Biochemist: The target is a putative pterin-4-alpha-carbinolamine dehydratase from Streptosporangiales, perhaps just one domain of it. The surface in question combines loops with helix faces, and has greasy patches beside basic side chains. A 67-residue minibinder covers it with two helices.
Target: MRHRELLRRPGSGGGVTGPKGRGAPLTDDEVAAALRALPRWSGDRSGLRRTLLLPQENLLAIRRALDQLKITYGRQPQLHDTPDGLTLLVRTVAVSAVTSLDLELARRVDELIDEIGRS
Starting binder: SREEALRRLRRELRREIRHIVEFARLAIDIIRRSGDEEERREARLELIFFIADTLDDMRRKIEEVLQ
What holds the two together at the outset?

Structural biologist: On helix 1 of the binder, Phe23 sits against the target's Gly23, Thr92 and Ala94, Leu26 against Pro19, and Ile30 against Val93 and Ala94. On helix 2, Phe49 and Phe50 share the target's Leu101, Glu46 hydrogen-bonds through its side chain to the backbone of Val93 and Ala94, and Asp53 and Asp57 form salt bridges with Arg22. All of this is computed, not measured: a model predicts each interface, and its scores supply the changes in binding.

Biochemist: The first candidate is Glu22→Asp + Ile30→Phe on helix 1, plus Glu46→Tyr on helix 2. Does it leave binding unchanged?

Structural biologist: No, predicted binding goes down, by a large margin. Before the change, Glu22 only grazes the target's Gly18, Pro19 and Lys20, while Ile30 and Glu46 make the contacts just described. Afterward the model finds no pose it trusts, so there are no new contacts to read. Bulky, uncharged Tyr may be a poor stand-in for Glu46, but the three replacements can't be separated. The starting design remains the current lead.

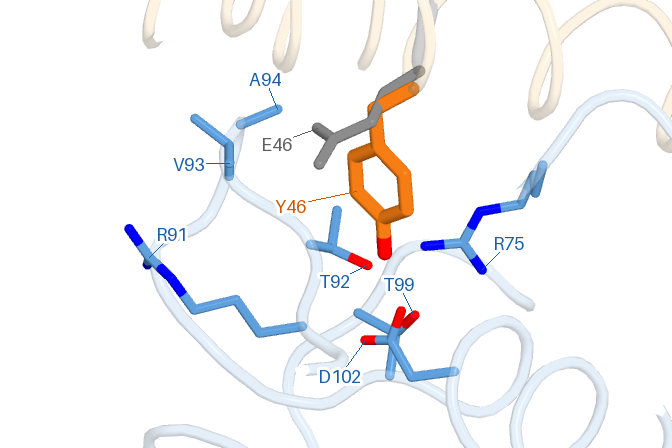
Close-up of Glu46→Tyr, old side chain gray, new one orange and the target's Arg75, Arg91, Thr92, Val93 and Ala94 blue, with the variant laid onto the earlier pose. Only one of the repeated predictions is pictured each time, with dashes for its possible hydrogen bonds; the text goes by what most predictions agree on, which may be fewer bonds.

Biochemist: Next is a single replacement on helix 1, Leu26→His. Does it reduce the binder's affinity for the target?

Structural biologist: No, predicted affinity seems to increase, clearly. Leu26 sits against the target's Pro19; His26 sits against Val95 instead. Elsewhere, the binder's Thr54 loses a hydrogen bond to the target's Arg22. One contact swapped and another lost don't explain a gain, but as the only edit, His26 gets the credit. It is carried forward in the new current lead.

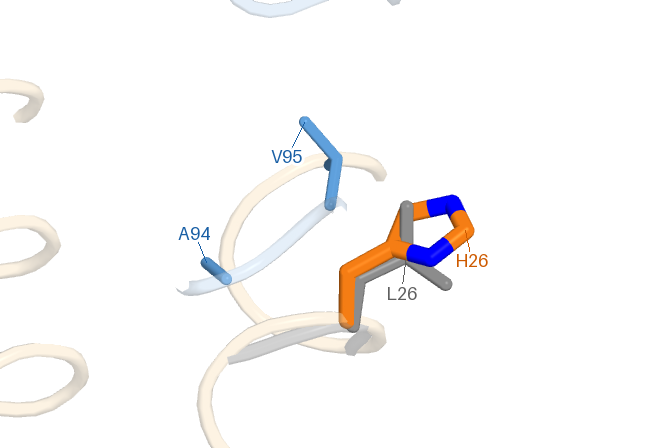
Close-up of Leu26→His beside the target's Ala94 and Val95, with the old binder laid onto the new pose.

Biochemist: This candidate combines His26→Leu on helix 1 with Glu39→Phe + Phe49→Ile + Asp57→Pro on helix 2. Is it predicted to strengthen or weaken binding to the target?

Structural biologist: Predicted to weaken it, severely. In the current lead, His26 touches the target's Val95, Glu39 touches Val93, Phe49 covers Tyr73, Gly74, Arg75 and Leu101, and Asp57 pairs with Arg22. The variant has no reliable pose to compare. One plausible factor is that Pro57 has no charge to offer Arg22, though any of the four could be responsible. The current lead stands.

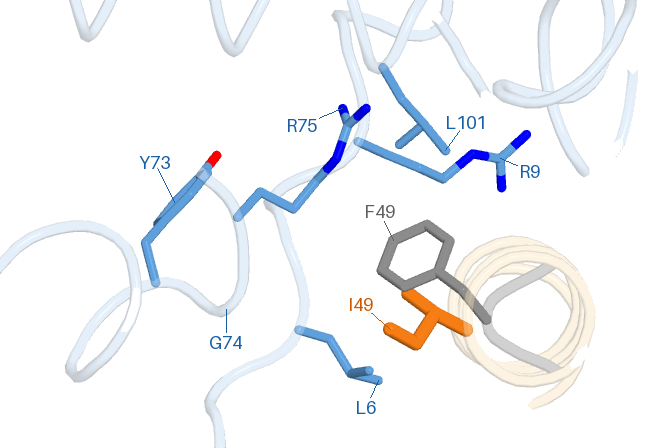
Close-up of Phe49→Ile near the target's Arg9, Tyr73, Gly74, Arg75 and Leu101.

Biochemist: Now Ile30→Leu on helix 1 and Glu46→Tyr + Phe49→Leu on helix 2. Does this variant still hold onto the target as well as before?

Structural biologist: No, it is predicted to hold on much less well. Ile30 now rests on the target's Ala94, Glu46 keeps its hydrogen bonds to the backbone of Val93 and Ala94, and Phe49 still covers Tyr73, Gly74, Arg75 and Leu101. With the replacements, the model can't place the binder with confidence. Leu49 lacks the aromatic ring of Phe, which may matter beside Tyr73, but the edits came together. The current lead is unchanged.

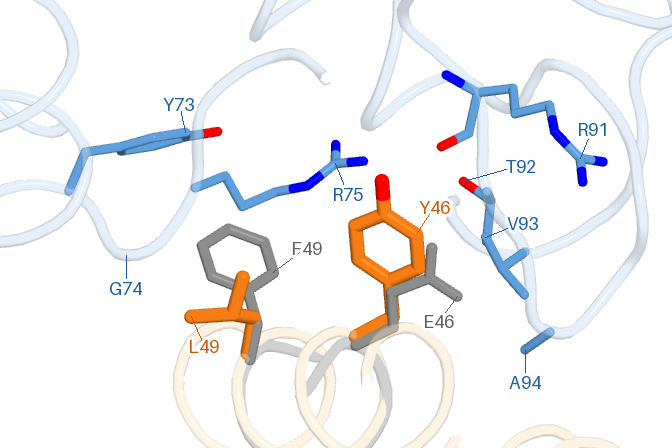
Close-up of Glu46→Tyr + Phe49→Leu near the target's Tyr73, Arg75, Thr92, Val93 and Ala94, with the variant laid onto the earlier pose.

Biochemist: The next candidate carries Glu16→Thr + His26→Ala on helix 1 and Phe50→His on helix 2. Does that leave binding unchanged?

Structural biologist: No, binding is predicted to drop sharply. Glu16 has no steady contact with the target, His26 touches Val95, and Phe50 lies against Arg22, Gly23 and Leu101. The altered binder gets no dependable pose. His is more polar than Phe, so it may suit the target's Leu101 less well; the share of each edit is unknown. The current lead stays.

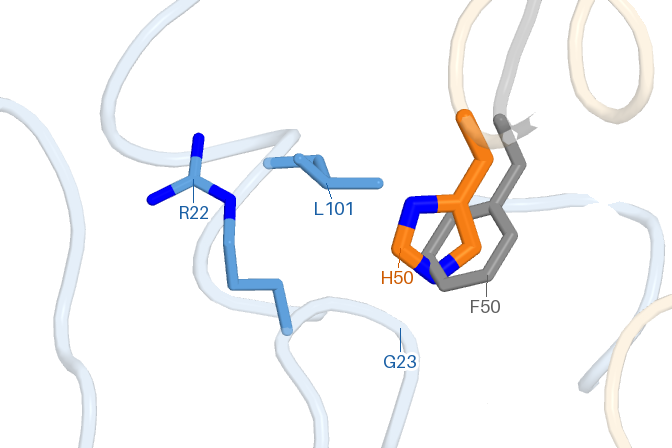
Close-up of Phe50→His near the target's Arg22, Gly23 and Leu101.

Biochemist: Consider His19→Pro on helix 1 with Glu46→Leu + Asp57→Asn on helix 2. Does this reduce the binder's affinity for the target?

Structural biologist: Yes, predicted affinity seems to fall a long way, and the binder adopts a different pose. His19 had touched the target's Gly21; Pro19 merely brushes Lys70. Leu46 swaps the backbone hydrogen bonds for contact with Leu101, and Asn57 trades the salt bridge with Arg22 for a glancing touch on Lys70. Pro tends to disrupt helices, which may contribute. None of the three is carried forward.

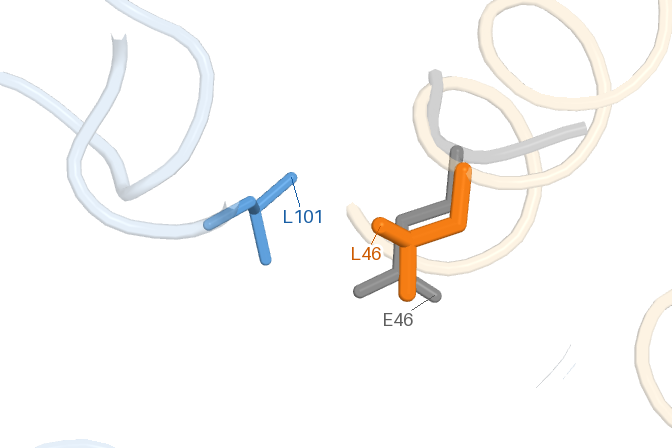
Close-up of Glu46→Leu near the target's Leu101, with the old binder laid onto the new pose.

Biochemist: What about Val21→Arg + Ile30→Val on helix 1, together with Glu38→Arg on helix 2? Is the variant predicted to strengthen or weaken binding to the target?

Structural biologist: Predicted to strengthen it, clearly. Position 21 has no steady target contact before or after, and Val30 keeps Ile30's contact with the target's Ala94. Glu38 touched nothing steadily, whereas Arg38 lies against Gln78. Nearby, the binder's Glu39 gains a salt bridge with the target's Arg91, an added charge pairing that may help. The edits aren't separable, and all three enter the new current lead.

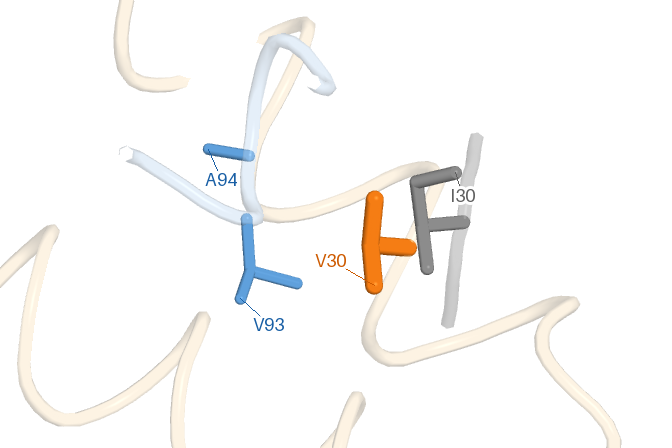
Close-up of Ile30→Val near the target's Val93 and Ala94.

Biochemist: From there, Phe23→Tyr + Val30→Glu on helix 1 and Glu42→Asp on helix 2. Does the variant still hold onto the target as well as before?

Structural biologist: No, the prediction is a much weaker hold, in a different pose. Phe23 leaves the target's Gly23, Thr92 and Ala94, and Tyr23 only skims Leu7 and Gly74. Val30 gives up Ala94, and Glu30 finds no steady partner. Asp42 exchanges Val93 for a salt bridge with Arg22, which evidently doesn't compensate. Putting a charge where Val30 met Ala94 may be part of the problem. The current lead holds.

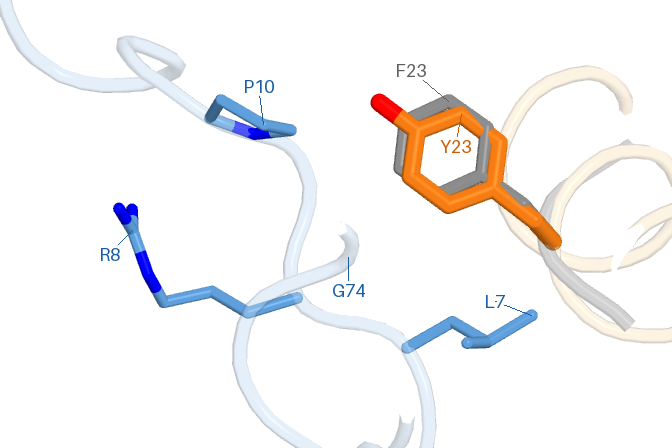
Close-up of Phe23→Tyr near the target's Leu7, Arg8, Pro10 and Gly74, with the old binder laid onto the new pose.

Biochemist: Another mix: Glu16→Trp on helix 1, Glu46→Leu + Asp56→Glu on helix 2. Does it leave binding unchanged?

Structural biologist: No, predicted binding goes down heavily, and the pose changes again. Position 16 makes no steady target contact with either residue. Leu46 gathers the target's Leu6, Leu7 and Leu101 but gives up the hydrogen bonds to the backbone of Val93 and Ala94. Glu56 reaches Val93, where Asp56 had no steady contact. Leu's side chain can't hydrogen-bond, a likely cost, though not one isolated here. The current lead is kept.

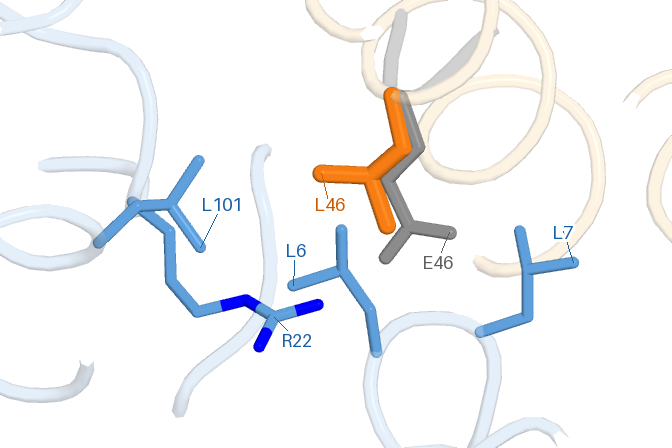
Close-up of Glu46→Leu near the target's Leu6, Leu7, Arg22 and Leu101, with the old binder laid onto the new pose.

Biochemist: Now Arg14→Glu on helix 1 and Glu42→Ile + Leu45→Glu on helix 2. Does this reduce the binder's affinity for the target?

Structural biologist: No, affinity is predicted to increase, clearly. Position 14 has no steady target contact either way. Ile42 keeps Glu42's contact with the target's Val93 and adds Gln78. Leu45 only brushed Lys70, while Glu45 forms a salt bridge with it, and that opposite charge probably helps. On the debit side, the binder's Glu39 loses its salt bridge with Arg91, and its Arg41 sits near like-charged Lys70. All three replacements join the new current lead.

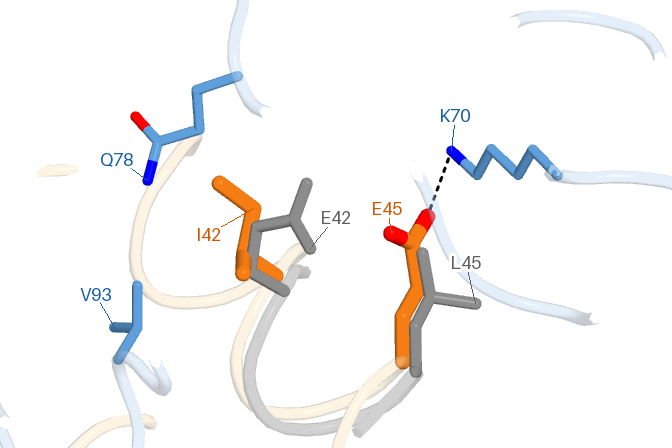
Close-up of Glu42→Ile + Leu45→Glu near the target's Lys70, Gln78 and Val93.

Biochemist: This one has four edits: Phe23→Gln + His26→Phe on helix 1, Glu46→Leu + Phe49→Met on helix 2. Is it predicted to strengthen or weaken binding to the target?

Structural biologist: Predicted to weaken it, by a wide margin. At stake are Phe23 on the target's Gly23, Thr92 and Ala94, His26 on Val95, Glu46's hydrogen bonds to the backbone of Val93 and Ala94, and Phe49's cover over Tyr73, Gly74, Arg75 and Leu101. No trustworthy pose shows what replaces them. Polar Gln may be a poor substitute for Phe23, but the blame can't be divided. The current lead remains.

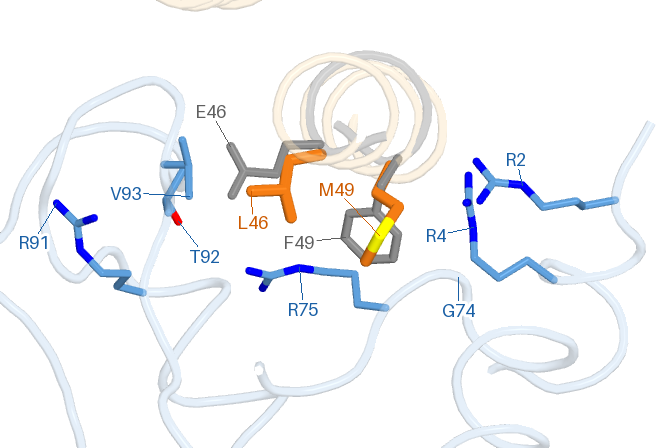
Close-up of Phe49→Met + Glu46→Leu near the target's Gly74, Arg75, Arg91, Thr92 and Val93, with the variant laid onto the earlier pose.

Biochemist: Next, four on helix 2: Glu39→Asn + Glu46→Asp + Phe50→Leu + Asp53→Gln. Does the variant still hold onto the target as well as before?

Structural biologist: No, it is predicted to hold on less well, a plain loss, with a shifted pose. Asn39 keeps contact with the target's Val93. Asp46 keeps the hydrogen bonds to the backbone of Val93 and Ala94 and adds a salt bridge with Arg75. Leu50, however, touches Arg22 rather than Gly23 and Leu101, and Gln53 barely meets Arg22 where Asp53 had a salt bridge. The smaller, non-aromatic Leu50 may be one weakness. Nothing is carried forward.

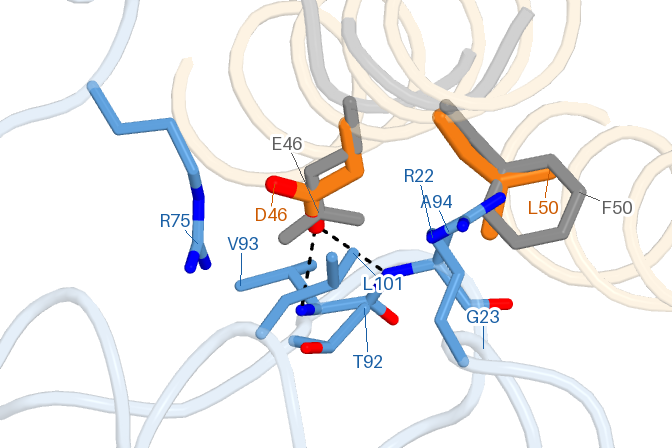
Close-up of Glu46→Asp + Phe50→Leu near the target's Arg22, Gly23, Arg75, Val93 and Leu101.

Biochemist: Then His19→Arg on helix 1 with Glu46→Gln + Phe50→Glu on helix 2. Does that leave binding unchanged?

Structural biologist: No, predicted binding goes down by a large amount. His19 had hydrogen-bonded to the target's Pro19 backbone and touched Lys20 and Gly21; Arg19 makes only slight contact with Gly21, Arg22 and Gly23. Gln46 still hydrogen-bonds to backbone, now that of Arg91 and Val93. Glu50 hardly meets Gly23 and Leu101, perhaps because a charge suits greasy Leu101 poorly. The pose also shifts, and the binder's Val30 loses Ala94. The current lead stays put.

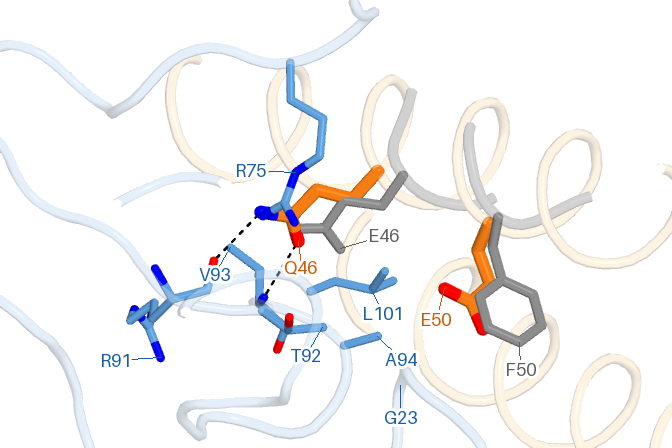
Close-up of Glu46→Gln + Phe50→Glu near the target's Gly23, Arg91, Thr92, Val93 and Leu101.

Biochemist: Arg15→Asp + His19→Gln + Phe23→Glu on helix 1, with Ala52→Leu on helix 2. Does this reduce the binder's affinity for the target?

Structural biologist: Yes, affinity is predicted to decrease greatly. Arg15 only grazes the target's Pro19, and Ala52 has no steady contact, so less is at stake there. His19 and Phe23 do more, the latter against Gly23, Thr92 and Ala94. The model offers no pose worth reading for the variant. Charged Glu in place of greasy Phe23 is a likely liability, though not a proven one. The current lead is retained.

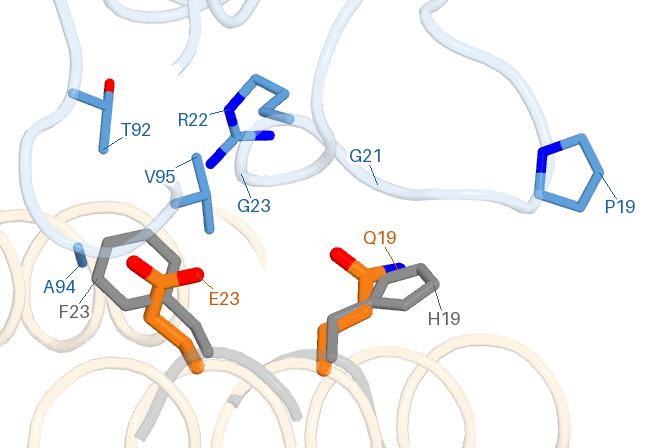
Close-up of His19→Gln + Phe23→Glu near the target's Pro19, Gly21, Gly23, Thr92 and Ala94, with the variant laid onto the earlier pose.

Biochemist: Phe23→Thr on helix 1, with Phe49→Ile + Asp57→Glu on helix 2. Is this variant predicted to strengthen or weaken binding to the target?

Structural biologist: Predicted to weaken it, again by a lot. Phe23 and Phe49 hold the target contacts already described, and Asp57 pairs with Arg22. No confident placement emerges once they change. Glu57 retains the negative charge, so losing charge can't be the explanation here; losing two aromatic side chains may be. The current lead doesn't change.

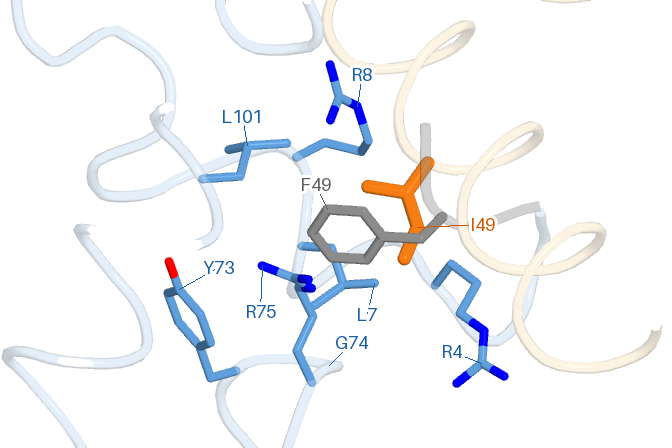
Close-up of Phe49→Ile near the target's Leu7, Tyr73, Gly74, Arg75 and Leu101.

Biochemist: And His26→Trp on helix 1 with Arg38→Ser + Ile42→Met + Asp53→Tyr on helix 2. Does the variant still hold onto the target as well as before?

Structural biologist: Yes, and the prediction is clearly better. His26 touched only the target's Val95; Trp26 also covers Pro10, Thr17, Gly18 and Pro19, and its large aromatic surface probably helps. Ser38 drops a faint touch on Gln78, and Met42 keeps Gln78 and Val93. Tyr53 gives up the salt bridge with Arg22 but still touches it, along with Leu101 and Glu104, and hydrogen-bonds to Glu104. As the pose shifts, the binder's Glu16 gains a salt bridge with Arg22, and its Glu22 a hydrogen bond to the backbone of Lys20. His19 loses its hydrogen bond. All four replacements are carried forward, with credit shared.

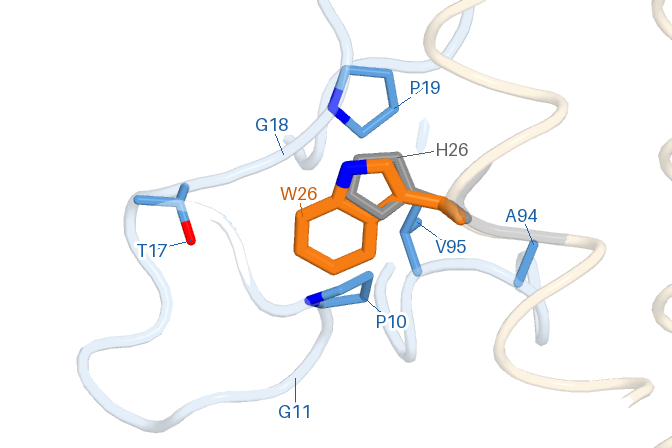
Close-up of His26→Trp near the target's Pro10, Thr17, Gly18, Pro19 and Val95, with the old binder laid onto the new pose.

Biochemist: So which design is the overall best?

Structural biologist: This last one, predicted to be far better than the starting design, with a confident interface. Whether it really binds is unknown.
Final binder: SREEALRRLRRELEREIRHIREFARWAIDVIRRSGDESERRMAREELIFFIAYTLDDMRRKIEEVLQ

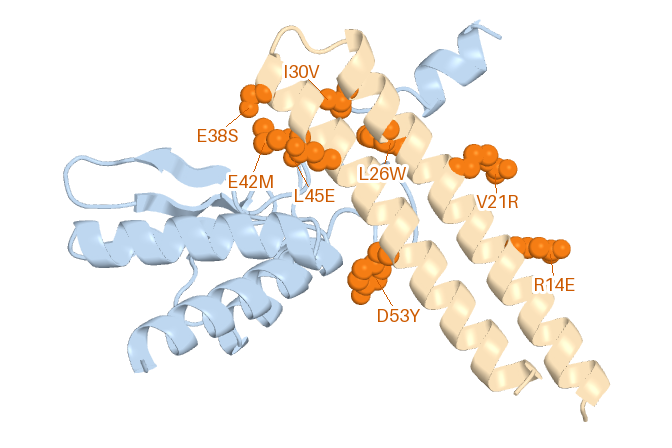
The whole final complex, with the target pale blue, the binder pale orange and the side chains that differ from the start shown as orange spheres.

Biochemist: What does this target want from a binder?

Structural biologist: The predictions favor Phe at binder positions 23, 49 and 50, facing the target's Gly23, Thr92 and Ala94, its Tyr73 to Arg75 stretch, and Leu101. Every polar, charged or smaller greasy substitute tried there came in a losing mix. They favor Glu46, hydrogen-bonding to the backbone of Val93 and Ala94; Tyr, Leu, Asp and Gln all arrived in losing mixes, even though Asp and Gln kept some of those bonds.

At position 26, His beats Leu on its own, the one isolated result, and Trp belongs to the best design. Position 30 favors a small greasy residue, Val, against Ala94, and position 42 favors Ile or Met near Gln78 and Val93. Acids suit the basic spots: Glu45 for Lys70, Asp57 for Arg22. Position 53 accepts Asp or Tyr, while Gln appeared only in a weaker variant.

What to avoid, on these predictions, is trimming the Phe residues, putting a charge at 23, 30 or 50, or replacing His19 with Pro, Arg or Gln. Since most edits came in groups, these are leanings rather than rules.